# Reviewing a minibinder against a PA2169 family four-helix-bundle protein

The target, a PA2169 family protein from Bacteroidota, or possibly one domain of it: MEESSKKIVATLNDLIQINNDRREGYKVAVAEISDPVLQELFARHSLQSEVFAAELEKQVIELQGEPVEGTRTDGKIFRIWMDIKAALSGNDRKAILNSCEYGEDVALRTYEEALMADVILPVPARQIISKQKRELQEAHNTIKTLRDAPASSARHVF

The starting binder, 84 residues long: MREALKSILSSGEEFLRAGGKLSEKSAKRRVSVDDALALFDAMESAESAEEAEKLLKDFKKKHPNVSDSTIIYFQVLINRKKQQ

Modelled complex:
């Protein structure tokens, strides 16, 4: 595999890791949260990341690379999901949403870095990363809106 | 929920139809948009949460490798019926 292809595969695998972590984090949050509005949202975000990871995996395979599997415990996203798990135990809606918003920011930053990297992404990879980033921006905005809304308005979901 | 499910799953199907190959594991986990929406519609028409639970159980038998995230999405729908 050429050196540039190795860098592209590594970039795609970083995004796969982010999505594997995001998928699992929201999966745990659905099981722990009692708010039905947040249950629907968290289930949606978990499934979204599963699809995102699969789309990125296709790109890795087309470059004859090896897609990463599973989550990563080496720190970048791990601490965020630890904070979400702690907030879930306390039933602190604002703390949960603050941690989710921060996790969405980290994901968005990682996507931005992938698009700004020195390596030239093949057109299909760039297109899917850009599409996923737009959808993550929408997810982030939804989390922020719910965090900033009064608790009594939880029955109104965008 | 139906529109979100359709949008999310359709994005993945469109990308796969452009050619290319998933890992064997990922390919086995895929549920078609049509199958997922058919289950969604059947569960929305169900008269009780118990009927919806049976529909999901039967779906899991047809799709033994279906992902946890897909199952959880439908479990939230069942939870809504229990709260009615």
């Amino acid at each position: 595999m050429e050196e540039s292809s190795k860098k592209i595969v590594a970039t795609l695998n970083d995004l796969i890791q982010i999505n594997n972590d995001r998928r699992e984090g929201y999966k745990v949050a659905v099981a722990e949260i009692s708010d039905p509005v947040l249950q629907e949202l968290f289930a949606r975000h978990s499934l979204q990341s599963e699809v995102f990871a699969a789309e990125l995996e296709k790109q890795v395979i087309e470059l004859q690379g090896e897609p990463v599997e599973g989550t990563r415990t080496d720190g970048k996203i791990f601490r965020i999901w630890m904070d979400i798990k702690a907030a879930l135990s306390g039933n602190d809606r604002k703390a949960i949403l603050n941690s989710c918003e921060y996790g969405e920011d980290v994901a968005l930053r990682t996507y931005e870095e992938a698009l700004m990297a020195d390596v030239i992404l093949p057109v299909p990879a760039r297109q899917i990363i850009s599409k996923q980033k737009r959808e993550l921006q929408e997810a982030h905005n939804t989390i922020k809106t719910l965090r900033d809304a009064p608790a009594s308005s939880a029955r109104h979901v965008f | 929920m139906r529109e979100a499910l359709k949008s999310i799953l359709s994005s993945g199907e469109e990308f796969l139809r452009a050619g290319g190959k998933l890992s064997e594991k990922s390919a086995k986990r895929r549920v078609s948009v049509d199958d997922a929406l058919a289950l969604f519609d059947a569960m929305e028409s169900a008269e009780s949460a118990e009927e919806a639970e049976k529909l999901l159980k039967d779906f899991k038998k047809k799709h033994p490798n279906v992902s946890d995230s897909t199952i959880i999405y439908f479990q939230v729908l069942i939870n809504r019926k229990k709260q009615q």

The site is a helical surface where charged and polar side chains surround the target's A43, L47 and V51. Binder helix 1 runs from target R44 toward E55 and K58, with I8 lying across R44, L47, Q48 and V51. Binder helix 5 sets I72 against target K27 and V30, Y73 against A43, R44 and L47, and V76 against Q39 and E40. Two salt bridges join binder D68 to target K27 and binder R80 to target E40.

All structures and shifts in binding described here come from computation, with none measured. Each round alters the current lead, initially the starting binder, and is compared with it.

## Round 1: G12→P

G12→P is predicted to impair binding. The helix 1 glycine makes a backbone hydrogen bond to target E55, which proline trades for a contact with target V51. Proline has no amide hydrogen to donate and tends to distort helices, and either property could explain the loss. Glycine stays.

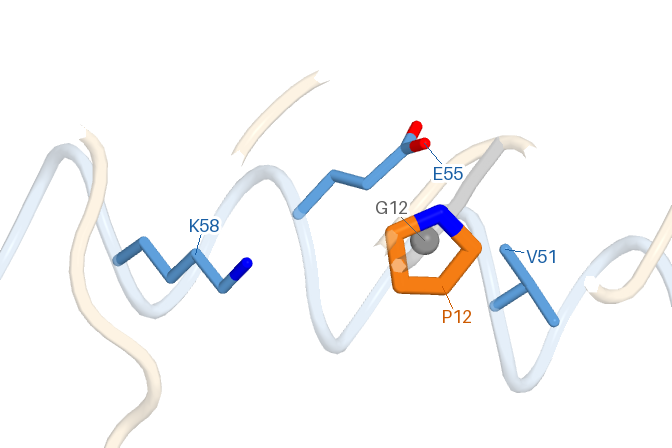
G12→P beside target V51, E55 and K58, with the old side chain in gray, the new one in orange and target residues in blue. These views use one predicted model apiece and draw its polar contacts as dashes; the text follows the consensus of the predictions, so the two can differ.

## Round 2: N79→M + Q83→H

With N79→M + Q83→H, computed binding stays about level. Near the end of helix 5, methionine settles against target Q39, which the asparagine only grazes, while histidine gives up the glutamine's faint contact with target P36. The changes may offset each other or simply matter little. Neither is kept.

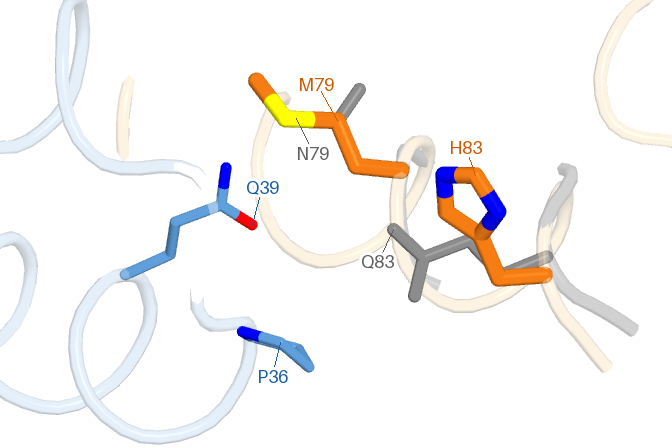
N79→M + Q83→H, shown with target P36 and Q39.

## Round 3: A4→V + L5→I

A4→V + L5→I is expected to hurt binding. Position 4 still meets target R44, and position 5 still just brushes target L47. Farther along helix 1, however, L9 loses target L47 and F15 loses target K58. Both new residues are β-branched and less suited to a helix, so they may shift how it sits. The pair is dropped.

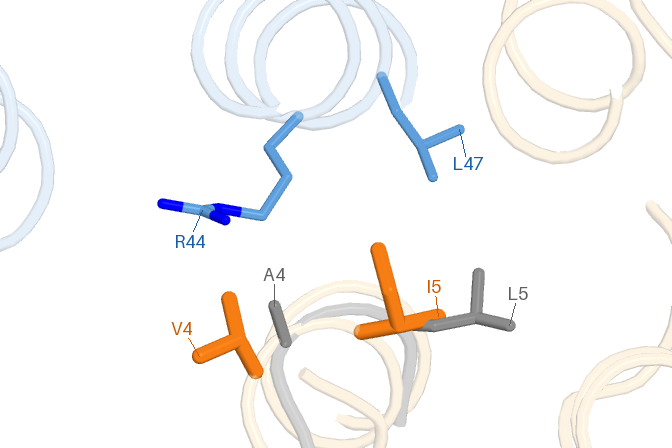
A4→V + L5→I, shown with target R44 and L47.

## Round 4: I8→Y

Computed binding goes down sharply with I8→Y. Tyrosine retains the isoleucine's contacts with target R44, L47 and Q48 but misses V51, and the neighboring binder L9 comes away from target L47. The long, rigid ring probably fits poorly where a compact aliphatic side chain can nestle against the target helix. I8 remains.

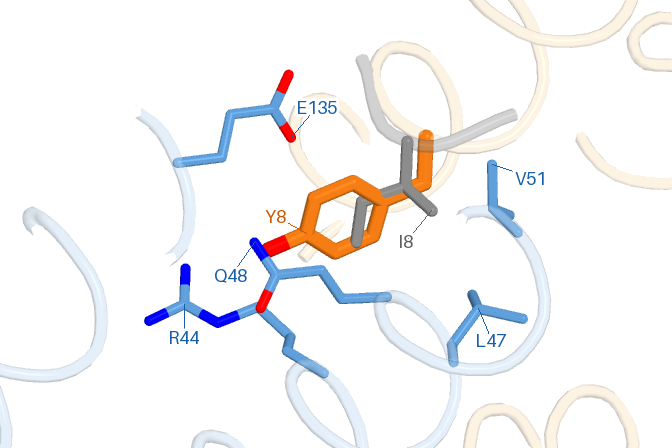
I8→Y among target R44, L47, Q48, V51 and E135.

## Round 5: Y73→F

Y73→F leaves predicted binding essentially unchanged. Phenylalanine covers the same target residues from helix 5, namely A43, R44 and L47, while binder F15 exchanges target K58 for K131. The tyrosine makes no hydrogen bond to the target in this design, which may be why its hydroxyl is dispensable. The current lead keeps tyrosine.

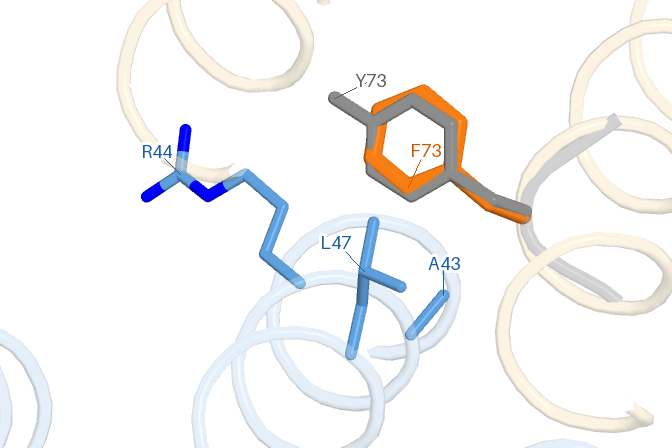
Y73→F against target A43, R44 and L47.

## Round 6: L5→G + L16→F

L5→G + L16→F is predicted to impair binding. Both leucines are marginal, skimming target L47 and K58 respectively. The glycine only grazes target R44, and the phenylalanine finds no lasting partner. Meanwhile, binder I8 loses target V51 and binder S11 loses its hydrogen bonds to target E55 and K131. Glycine could loosen helix 1, or the ring could displace it. Both are discarded.

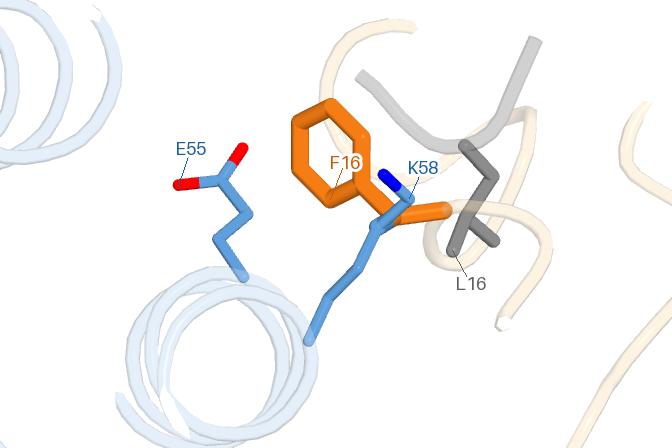
L16→F near target E55 and K58.

## Round 7: I8→L + R80→D

Computed binding goes down for I8→L + R80→D. Leucine holds target L47, Q48 and V51 but lets go of R44. Aspartate removes the salt bridge to target E40, puts a like charge in its vicinity and makes only a faint contact with target P36. Binder L9 also loses target L47, and F15 shifts from target K58 to K131. Either substitution could be responsible, and neither advances.

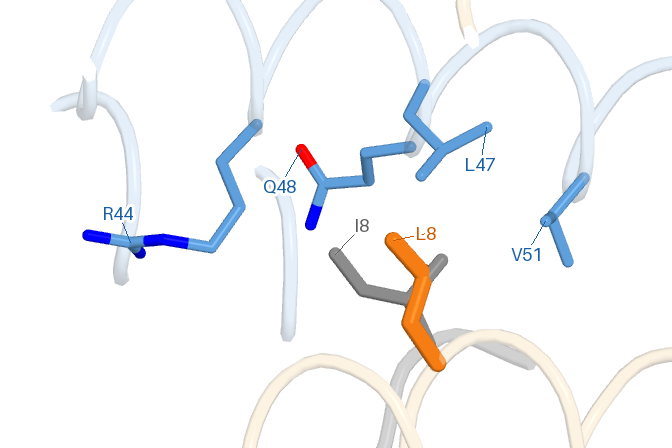
I8→L among target R44, L47, Q48 and V51.

## Round 8: V76→S

V76→S is predicted to improve binding. Serine lies against target Q39 and E40 just as valine does, but its neighbors gain contacts. Binder Y73, a helical turn away, now rests against target E40 and hydrogen-bonds to it, and binder R80 meets target P36. A smaller, polar side chain likely suits this polar patch and leaves room for the glutamate to meet the tyrosine. This variant becomes the current lead.

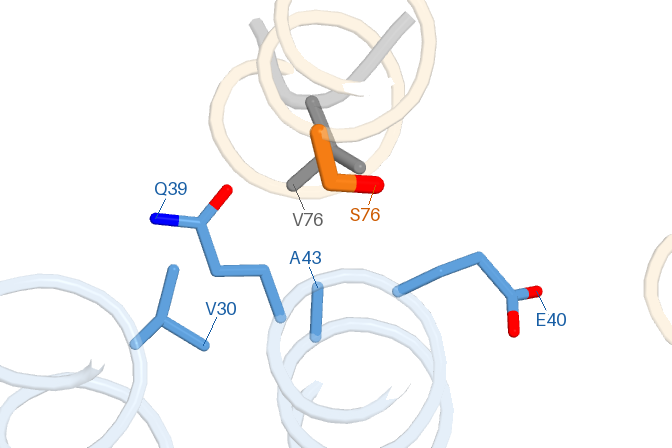
V76→S, shown with target V30, Q39, E40 and A43.

## Round 9: M1→L + S67→V

M1→L + S67→V is expected to hurt binding. Leucine preserves the N-terminal contact with target E40. In the loop before helix 5, valine touches target E50 but cannot reproduce the serine's hydrogen bond to it. Binder L16 gains target A54, and binder R30 forms a salt bridge with target E50, without making up the difference. The lost hydrogen bond is a plausible cause, though it is not tested alone. The pair is set aside.

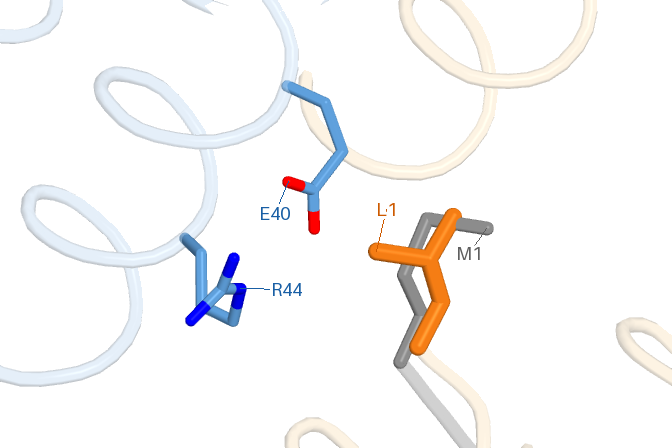
M1→L beside target E40 and R44.

## Round 10: A4→V + Y73→F

A4→V + Y73→F sends computed binding steeply down. Valine still meets target R44. Phenylalanine keeps target A43 and R44 but loses both the contact and the hydrogen bond with E40, which pairs with binder R80 instead.

Y73→F is neutral in round 5, but with S76 present the hydroxyl has a partner and may now matter. A4→V also appears in the unfavorable pair of round 3, so it could share the cost. The current lead is unchanged.

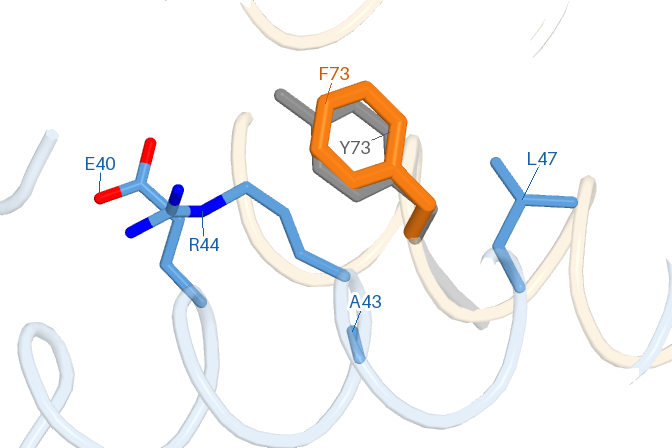
Y73→F against target E40, A43, R44 and L47.

## Round 11: F15→V + A27→E

Computed binding goes up with F15→V + A27→E. In the current lead, F15 lies against target E55 and K58. Valine keeps E55, adds target I128 and makes a backbone hydrogen bond to K58, while binder L22 also comes to rest against that lysine. The smaller side chain may let the end of helix 1 sit closer.

Position 27, in binder helix 2, has no consistent target contact as either residue. The contacts therefore point toward valine, but an indirect contribution from glutamate cannot be excluded. Both enter the current lead.

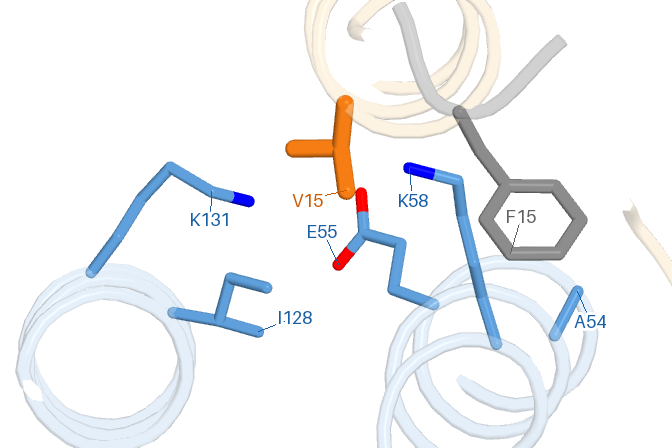
F15→V, shown with target A54, E55, K58, I128 and K131.

## Round 12: Y73→I

Y73→I is predicted to impair binding severely. Isoleucine touches target A43, R44 and L47 but abandons E40, hydrogen bond included. New contacts from binder I72 to target A43 and a salt bridge from binder R80 to target E40 do not compensate. This single substitution shows that the position matters, probably through both the ring's broad surface and the hydroxyl's reach. Y73 is retained.

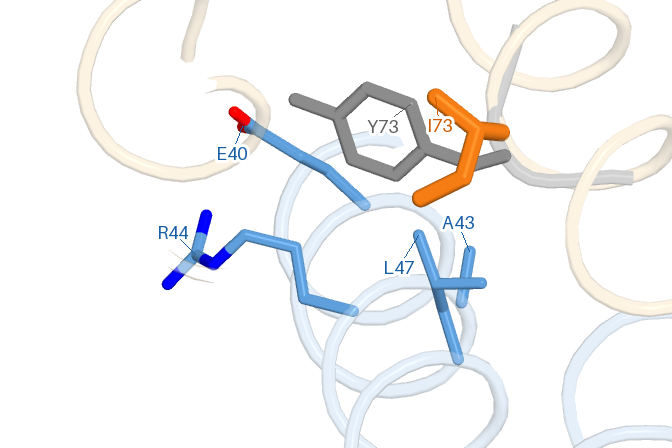
Y73→I against target E40, A43, R44 and L47.

## Round 13: S26→Q + T70→L

S26→Q + T70→L is expected neither to help nor to hurt appreciably. In helix 2, glutamine replaces the serine's hydrogen bond to target E57 with one to the backbone of target A54. In helix 5, leucine sits firmly against target L47, where threonine only skims L47 and E50. Binder S69 gains a contact with target E50 but loses its hydrogen bond to target S46, and binder S76 slips off target E40. Gains and losses seem to cancel, and the pair is not adopted.

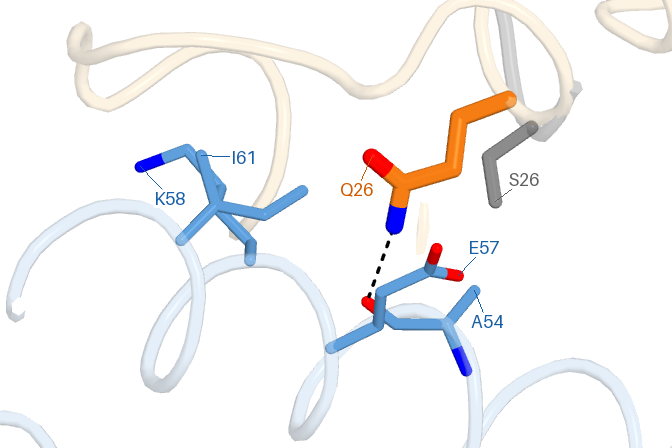
S26→Q near target A54, E57, K58 and I61.

## Round 14: L39→V + Q83→N

With L39→V + Q83→N, computed binding goes down a long way, and the contacts do not explain why. Position 39, in binder helix 3, is clear of the target before and after, and position 83 meets target P36 either way. A shorter, β-branched residue at 39 might disturb the binder's own fold, but that is conjecture. Neither substitution is kept.

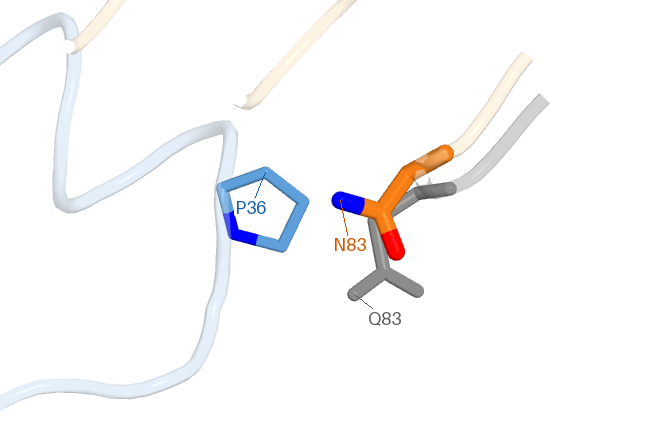
Q83→N beside target P36.

## Round 15: M43→I

Predicted binding holds steady with M43→I. This position is also in binder helix 3, and neither side chain engages the target. The fold apparently accommodates one hydrophobic residue in place of the other here. The current lead keeps methionine.

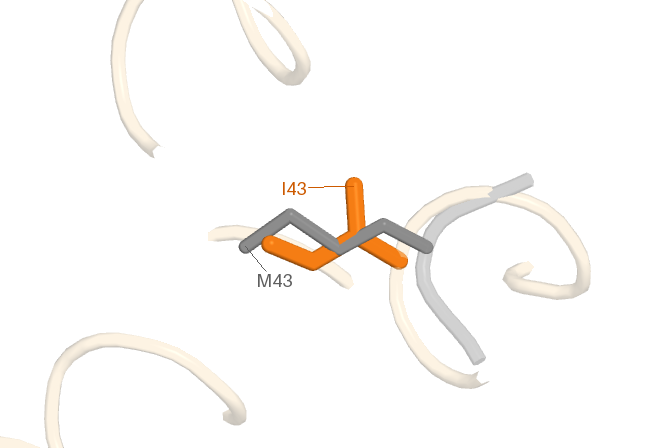
M43→I, with no target residue near enough to be drawn.

## Round 16: S76→V

S76→V, which undoes round 8, is predicted to impair binding. Position 76 still contacts target Q39 and E40, but binder Y73 loses its contact and hydrogen bond with E40, and binder N79 loses a hydrogen bond to Q39. The reversal supports the inference that serine helps by letting its neighbors reach their polar partners. S76 stays.

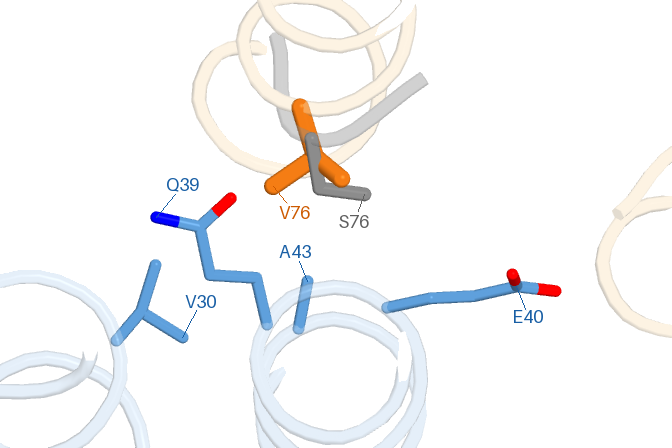
S76→V, shown with target V30, Q39, E40 and A43.

## Round 17: Y73→R + R80→K

Y73→R + R80→K is expected to hurt binding badly. The variant cannot be placed reliably on the target, so its contacts are unknown. It gives up the tyrosine that spans target E40, A43 and R44, along with the arginine that meets target P36. Losing the ring and bringing a positive charge near target R44 could account for the result, though the lysine's share is unresolved. Neither is carried forward.

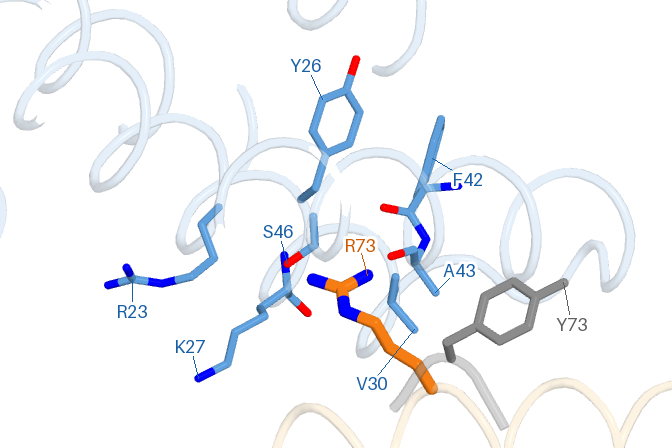
Y73→R, with the variant laid onto the earlier design's pose, near target R23, Y26, K27, V30, F42, A43 and S46.

## The resulting design

The best design overall is the round 11 variant, carrying F15→V + A27→E + V76→S. It is predicted to bind far better than the starting binder, and its modelled interface is confident.

Its sequence: MREALKSILSSGEEVLRAGGKLSEKSEKRRVSVDDALALFDAMESAESAEEAEKLLKDFKKKHPNVSDSTIIYFQSLINRKKQQ

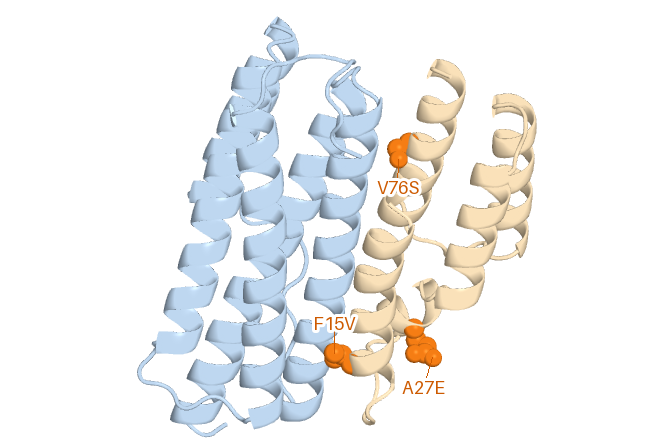
The whole final complex, with the target in pale blue, the binder in pale orange and the side chains that differ from the start as orange spheres.

## What this target wants from a binder

On binder helix 5, the predictions favor tyrosine at 73 together with a small polar residue at 76. The ring covers target A43 and R44, and with serine nearby its hydroxyl reaches target E40. Valine at 76 is less favorable, and isoleucine at 73 is strongly disfavored.

On binder helix 1, they favor a compact aliphatic residue at 8, with isoleucine meeting target R44, Q48 and V51, and glycine over proline at 12. Valine at 15 fits beside target E55, K58 and I128, although its predicted benefit is seen only together with E27.

Around these positions, the modelled interface relies on hydrogen bonds from binder S11 to target K131, S26 to E57, S67 to E50, S69 to S46 and N79 to Q39, plus the salt bridge from binder D68 to target K27. None is tested in isolation, and the bonds from S26 and S69 can be traded away together at little predicted cost.

The computed results argue against tyrosine at 8 and, less conclusively, against β-branched residues or glycine near the start of helix 1 and a nonpolar residue at 67. Added hydrophobic contact at 70 or 79 brings no predicted gain in the pairs tried. Changes to the binder's helix 3 also call for care, since L39→V is part of a large predicted loss despite lying away from the target.